The target surface in question is a patchwork of helices and loops with a little strand, where aromatic rings and prolines lie among polar and charged side chains. It belongs to a bacterial DUF5615 domain-containing protein, and the binder is a 69-residue minibinder.

Target sequence: MKVLLDHCVPQPLKNILTGHEVSHAFELGWQELHNGDLLAKAEQAFDILVTSDKNIVHQHDLSGKKLAVLVLWTNNWHELKIQSSRILLELDNLRSGDSRQMQ

Starting binder: MSYRDYSLAELRRLANEQYRLEEEFVKSVDWDPDNEEPEERYYRLHNRLMEIFRILAGLSEEEEMRRRQ

Co-folded model of the target and the binder:
């Protein structure tokens, strides 16, 4: 699936999300977009947005949209790396319009 | 020198440079599950990028408010 990583998400996550087409907001020049604009652009080109901004779940309704959102519990690369299997499982279980916050 | 002393354009340039340094670091490191030193170094680099972005976000919001009126 096409996955967009928000600017706060560590770059090395791209290398462990095997089986997905992963882009980082910095590569697209989207690193300064606010959540509403980011979601609108991501909806056009991506299946999943990965972020650590927990407020996005409460600020925006994804019902009826193609895009799904996964909210990570940390920006620390070490903690994300050791839980990479769990992140991959969550990505596989997401459906269009889902917003899921990991704990 | 504090990042607050930098102009908006300079901070954007520094953020892009910092992102590229992180990218180069990630490519140069042989990631070994038994060696946490590279991960600790990445964490410090990434915190610097996030600090720059926090300041950029504050300045961009101020600029946007001024442009509205």
């Amino acid at each position: 699936m096409k996955v967009l990583l928000d600017h706060c998400v560590p770059q090395p996550l791209k290398n462990i999300l095997t089986g997905h087409e992963v882009s980082h907001a910095f590569e697209l020049g989207w690193q300064e977009l606010h959540n509403g604009d980011l979601l609108a652009k991501a909806e056009q080109a991506f299946d999943i947005l990965v972020t650590s901004d927990k407020n996005i779940v409460h600020q925006h309704d994804l019902s009826g949209k193609k895009l799904a959102v996964l909210v990570l519990w940390t920006n620390n690369w070490h903690e994300l790396k050791i839980q990479s299997s769990r992140i991959l499982l969550e990505l596989d279980n997401l459906r269009s319009g889902d917003s899921r916050q990991m704990q | 020198m504090s990042y607050r002393d930098y102009s908006l354009a300079e901070l954007r340039r520094l953020a892009n440079e910092q992102y590229r340094l992180e990218e180069e670091f990630v490519k140069s490191v042989d990631w070994d599950p038994d060696n946490e030193e590279p991960e600790e170094r990445y964490y410090r680099l990434h915190n610097r990028l996030m600090e720059i972005f926090r300041i950029l976000a504050g300045l961009s919001e101020e600029e946007e408010m001024r442009r509205r009126q």

All structures here are computed, and every change in binding is a model's judgment of the interface rather than a measurement. Each step makes one or more replacements in the running best and is compared with it, and only improvements are carried forward.

What does Y42V do in the binder's second helix? Result: It is predicted to impair binding. Valine is smaller than tyrosine and less at home in a helix, but neither this variant nor the starting design has a reliable placement on the target, so contacts cannot explain the difference.

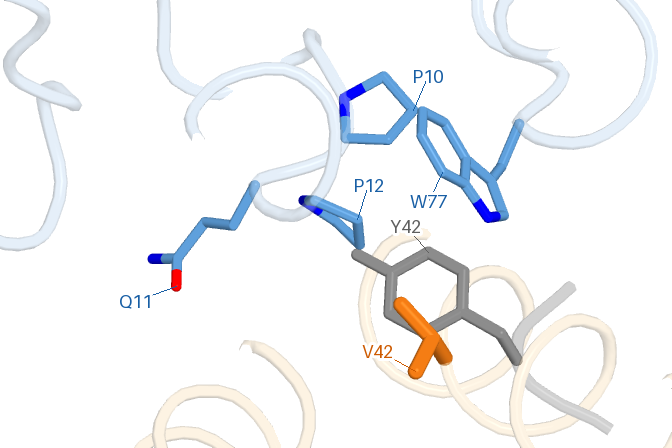
Y42V near the target's Pro10, Gln11, Pro12 and Trp77, with the old side chain gray, the new one orange and target residues blue. In every panel, a dashed line is a polar contact in that particular model; the text follows the consensus of the predictions, so the two can differ.

What about S60R, farther along that helix? Result: The replacement is predicted to improve binding and becomes the running best. A definite pose now emerges. Arg60 lies against the target's Glu32, forms a salt bridge with it, and hydrogen-bonds to its backbone and to target His34. Arginine's reach and positive charge probably supply an anchor that serine cannot.

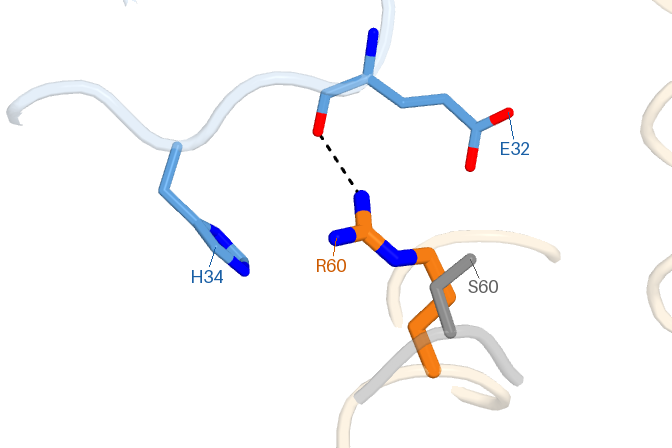
S60R beside target Glu32 and His34.

How does the binder respond to E23L in the first helix together with Y42G? Result: Affinity is expected to fall sharply, and the pose becomes uncertain. Leucine removes a like-charge encounter with the target's Glu27. Glycine, however, gives up a ring that rests on target Pro10, Pro12 and Trp77 and a hydrogen bond to the Gln11 backbone. That loss is the likelier cause, though the pair is not separated.

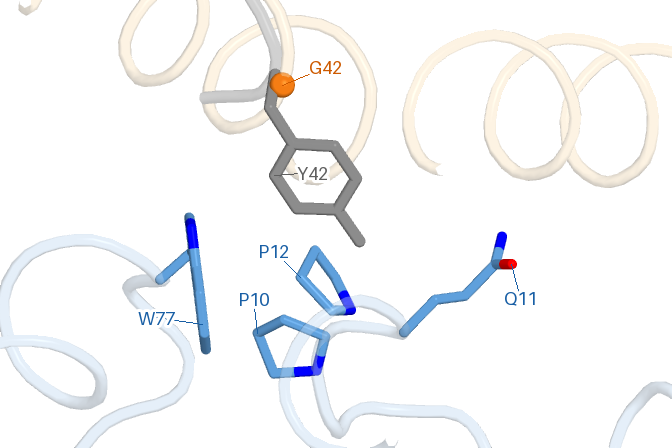
Y42G overlaid on the earlier pose, with target Pro10, Gln11, Pro12 and Trp77.

What follows from F53L in the second helix? Result: Predicted binding is essentially unchanged, so Phe53 stays. Its ring touches the target's His7, Phe26, Gln31 and Glu32, whereas leucine reaches only His7 and Phe26. The binder's Trp31 also leaves target Pro12. A smaller hydrophobic side chain apparently suffices here.

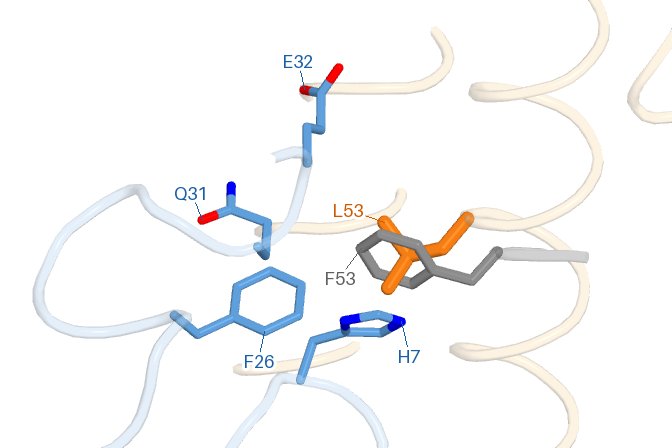
F53L among target His7, Phe26, Gln31 and Glu32.

Suppose the second helix takes E39D and Y42F? Result: Together they are expected to enhance affinity, and both are kept. Asp39 retains glutamate's salt bridge to target Lys81 and hydrogen bond to His78, and adds a hydrogen bond to Trp77 and packing against both rings. Phe42 loses the hydroxyl's bond to the target's Gln11 backbone but packs against Pro10, Gln11, Pro12 and Trp77. The shorter acid may fit more snugly, but the credit is shared.

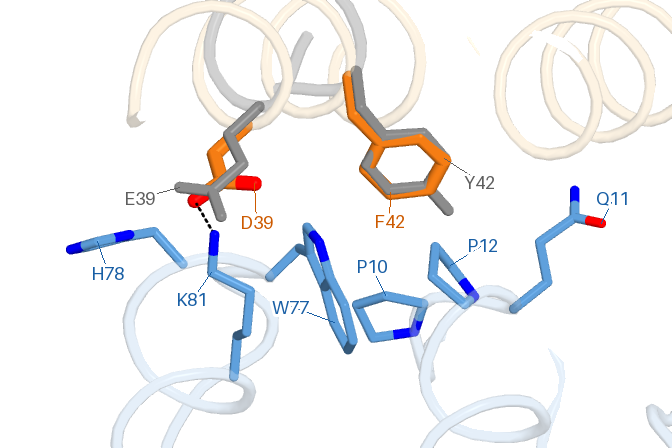
Y42F and E39D with target Pro10, Pro12, Trp77, His78 and Lys81.

What happens with E23K, M50V and F53H? Result: They are predicted to impair binding severely, leaving no dependable pose. Lys23 could complement the target's Glu27. But valine shortens the side chain lying on target His7 and Cys8, and histidine makes the ring beside His7, Gln31 and Glu32 more polar. Weaker hydrophobic packing is a plausible explanation.

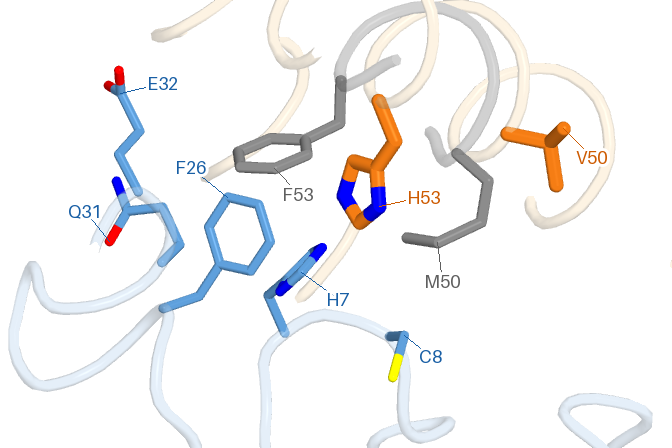
F53H and M50V overlaid on the earlier pose, near target His7, Cys8, Phe26, Gln31 and Glu32.

And Y19S, E23S and L56H? Result: A large drop in affinity is expected, and the model cannot place the binder with confidence. Serine cannot span target Gln11, His24 and Phe26 as Tyr19 does in the first helix, and histidine changes the leucine lying against target Glu32. These losses may outweigh any relief from removing the binder's negative charge near Glu27.

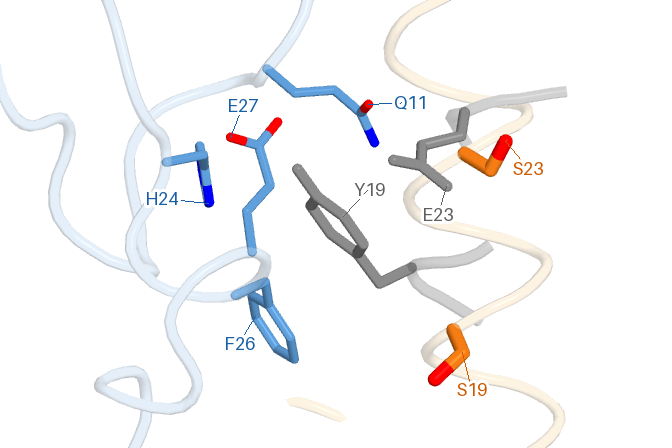
Y19S and E23S overlaid on the earlier pose, with target Gln11, His24, Phe26 and Glu27.

Where do R12E, Y19W and L56Y lead? Result: This set is predicted to impair binding greatly. The binder's Arg12 forms a salt bridge with target Glu32, whereas Glu12 makes no lasting contact. Trp19 still covers target Gln11, His24 and Phe26 and reaches Glu27, but the backbone hydrogen bond to Gln11 goes. Tyr56 stays against Glu32. Other contacts shift, and the binder's His46 loses its bond to the target's Cys8 backbone. The charge reversal is a suspect, though not a proven one.

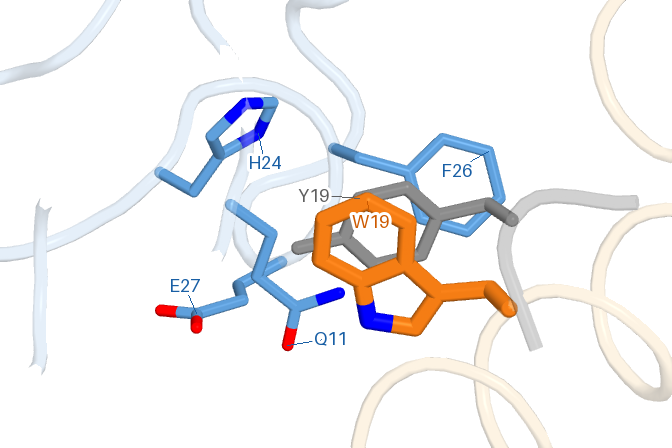
Y19W with target Gln11, His24, Phe26 and Glu27.

What if F53L is paired with E64L? Result: The pair is expected to reduce affinity markedly, and no reliable pose remains. Leu53 alone was tolerated earlier, which casts suspicion on Leu64. Yet Glu64 only grazes the target's His34, and the running best has changed since then, so the contacts leave this unexplained.

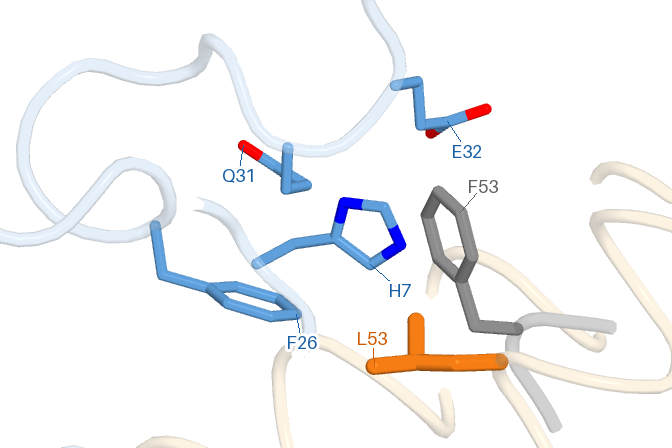
F53L beside target His7, Phe26, Gln31 and Glu32.

How do Y19I, E22R and L49F fare? Result: Predicted binding is badly impaired, and the placement becomes doubtful. The replacements remove Tyr19's broad ring, swap the Glu22 that hydrogen-bonds to target Gln11 for a positive residue, and enlarge the leucine resting on target Phe26. Any of these could upset the fit.

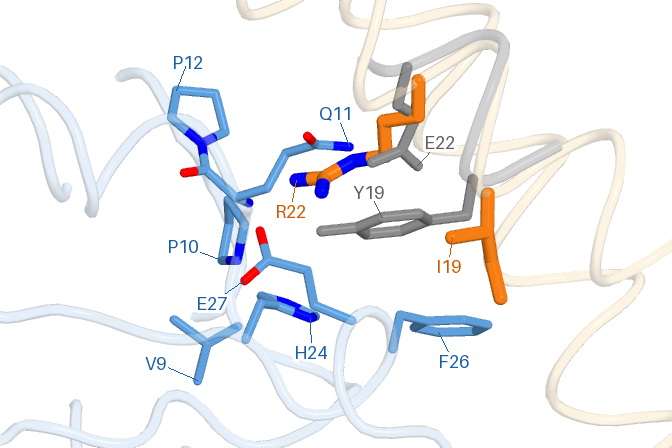
Y19I and E22R overlaid on the earlier pose, near target Gln11, His24, Phe26 and Glu27.

What comes of Y43K with R60E in the second helix? Result: They are expected to reduce affinity, although a pose survives. Lys43 only brushes the target's Asn76, where tyrosine packs against it. Glu60 trades arginine's salt bridge and backbone hydrogen bond at target Glu32 for a meeting of negative charges. Repulsion fits the earlier gain from arginine, though lysine may contribute.

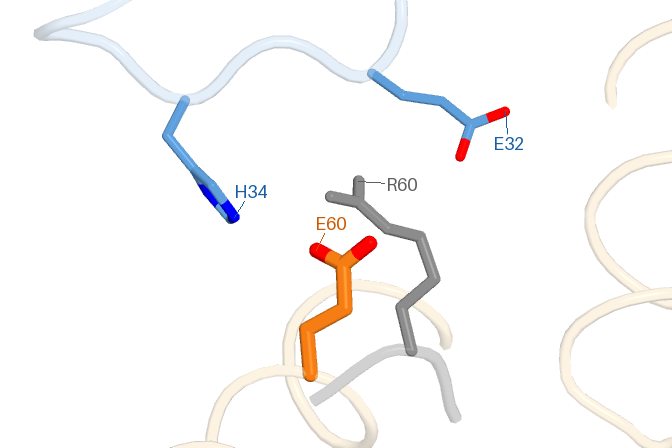
R60E beside target Glu32 and His34.

What about changing three glutamates with E22K, E36A and E64K? Result: The trio is predicted to impair binding heavily, with no trustworthy pose. Glu22 hydrogen-bonds to the target's Gln11, Glu36 leans on His78, and Glu64 skims His34. Disturbing these modest contacts may matter, as may the large shift toward positive charge.

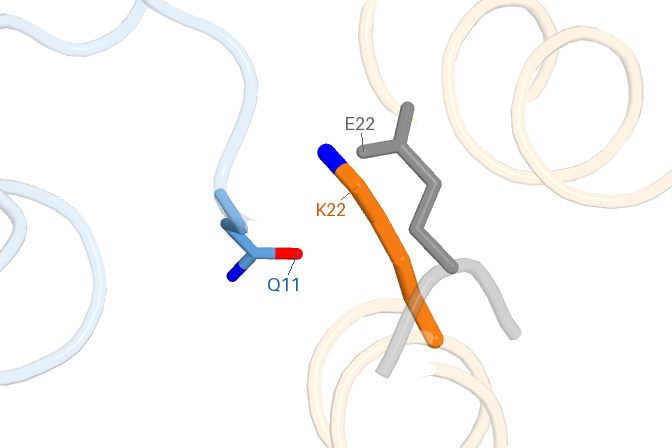
E22K near target Gln11.

Consider E23M, F42W and E64Q: what is their effect? Result: Expected affinity drops steeply, and the binder has no settled position. Tryptophan may be too bulky for the space Phe42 fills among target Pro10, Gln11, Pro12 and Trp77. The other two replacements remove negative charges near target Glu27 and His34, and their share is unknown.

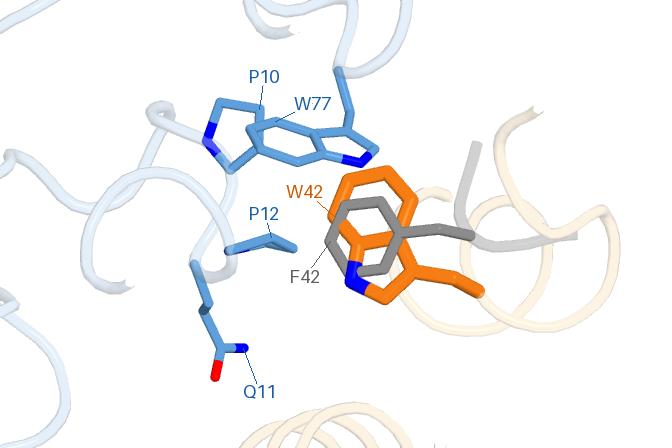
F42W among target Pro10, Gln11, Pro12 and Trp77.

What do E23G, E36N and F42M bring? Result: They are predicted to improve binding, and all three join the running best. Gly23 ends the like-charge encounter with target Glu27, Asn36 keeps the contact with His78, and flexible Met42 packs against just Pro12 and Trp77. The binder's Tyr19 now packs against and hydrogen-bonds to target Glu27, and its Ala15 meets Phe26, while its Glu22 loses the bond to Gln11. The first helix may be seated better, but no replacement is tested alone.

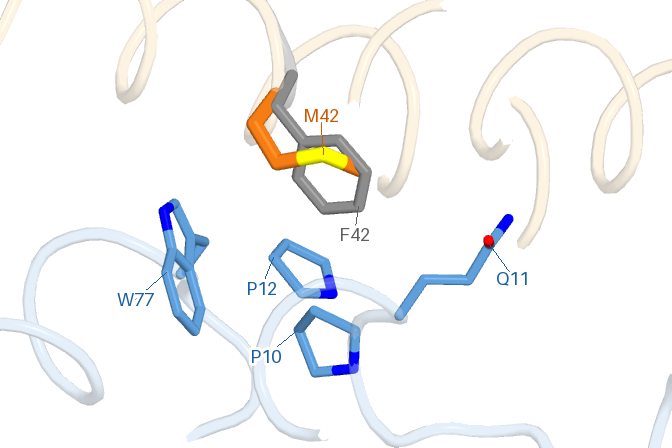
F42M with target Pro10, Gln11, Pro12 and Trp77.

How about E22V, H46F and E61D? Result: Binding is predicted to suffer greatly, and the pose is no longer secure. Glu22 and Glu61 make only glancing contact with the target. His46, in the second helix, rests on target Pro10 and hydrogen-bonds to the Cys8 backbone. Phenylalanine cannot make that bond, so it is the leading suspect.

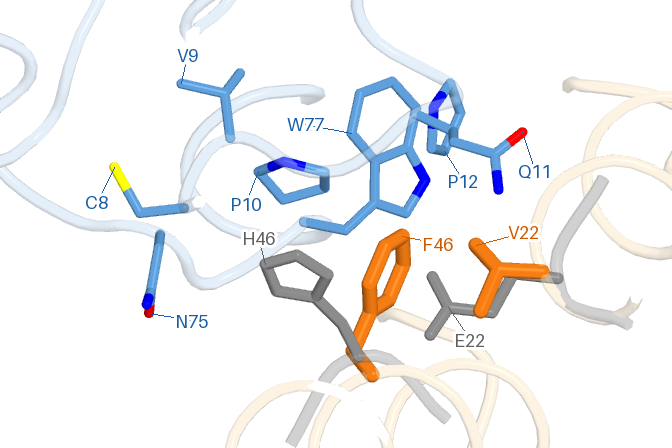
H46F and E22V overlaid on the earlier pose, near target Cys8, Pro10, Gln11 and Asn75.

What changes with R12N, D39E and Y43Q? Result: These are expected to reduce affinity drastically, leaving the placement unresolved. Asparagine gives up the salt bridge to target Glu32, glutamine removes the ring against Asn76, and glutamate lengthens the acid fitted among Trp77, His78 and Lys81. Glu39 supported a pose earlier, so it may not be the whole cause.

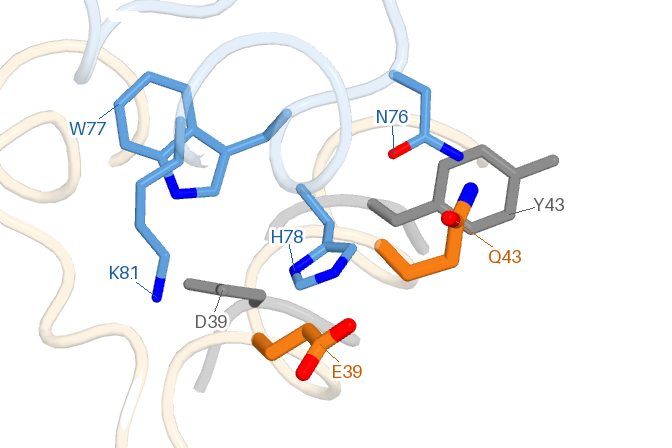
D39E and Y43Q overlaid on the earlier pose, with target Asn76, Trp77, His78 and Lys81.

What does F53H do by itself? Result: It is predicted to impair binding strongly, and no convincing pose remains. Phe53 sits among the target's His7, Phe26, Gln31 and Glu32. Since leucine was once tolerated here and histidine is not, hydrophobic character seems to matter more than having a ring.

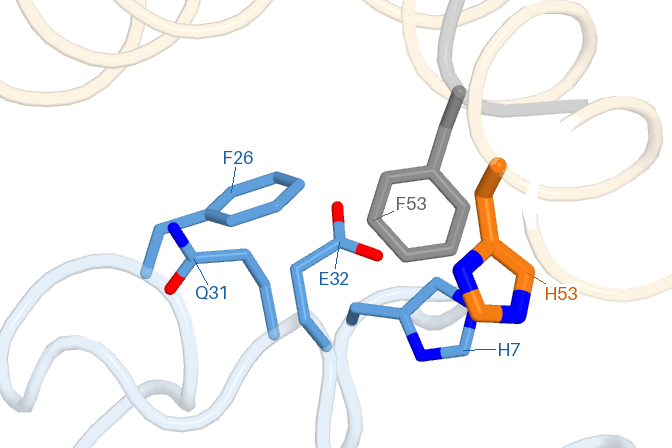
F53H among target His7, Phe26, Gln31 and Glu32.

And what of D34A, A57L and E61D? Result: The combination is expected to enhance affinity and is kept. Leu57 reaches the target's Glu32, where alanine has no steady contact. The binder's loop position 34 stays clear of the target, and Asp61, like glutamate, just grazes target His34. Arg60 loses its salt bridge but now packs against that histidine, which also gains a hydrogen bond from binder Glu64. Added packing plausibly helps, though leucine's role is not isolated.

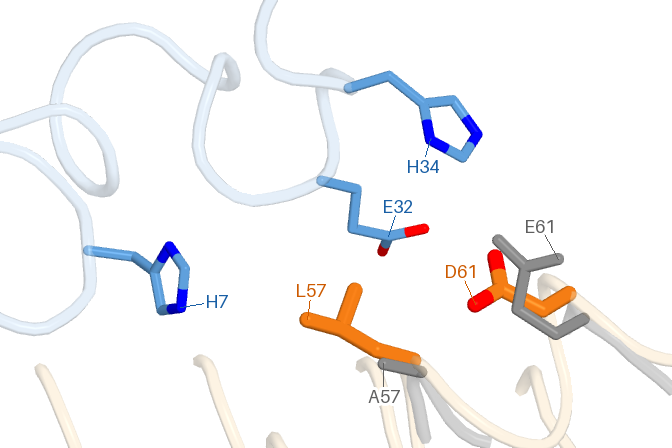
A57L and E61D near target His7, Glu32 and His34.

This design is the overall best, with a confidently modelled interface and far better predicted binding than the start. It carries E23G, D34A, E36N, E39D, Y42M, A57L, S60R and E61D.

Final binder: MSYRDYSLAELRRLANEQYRLEGEFVKSVDWDPANNEPDERMYRLHNRLMEIFRILLGLRDEEEMRRRQ

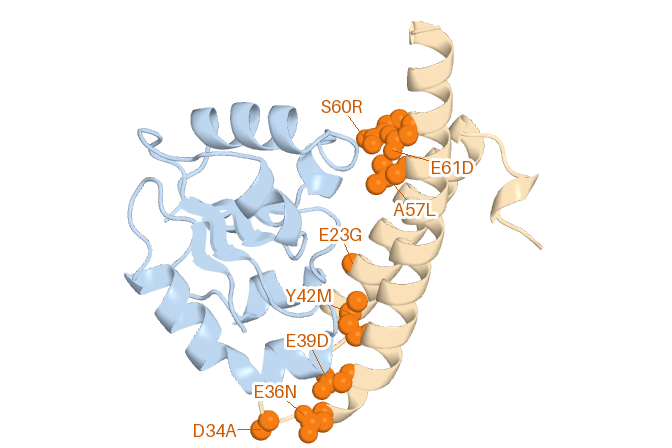
The final complex, with the target pale blue, the binder pale orange and side chains that differ from the start as orange spheres.

What, then, does this target want? Around its Glu32 and His34, the predictions favor long positive side chains at binder positions 12 and 60, leucines at 56 and 57, and a hydrogen-bonding partner at 64. Over its His7, Cys8 and Phe26, they favor hydrophobic packing from the binder's Leu49, Met50 and Phe53, with His46 bonding to the Cys8 backbone. The binder's Tyr19 spans target Gln11, His24, Phe26 and Glu27. At the other end, the preferred choices are methionine or phenylalanine at 42 against target Pro12 and Trp77, tyrosine at 43 against Asn76, and a short acid at 39 beside His78 and Lys81.

The predictions argue against histidine at binder position 53. More tentatively, since most replacements come in groups, they discourage acids facing target Glu32, very small or very bulky residues at 42, and the loss of Tyr19's ring or His46's hydrogen bond.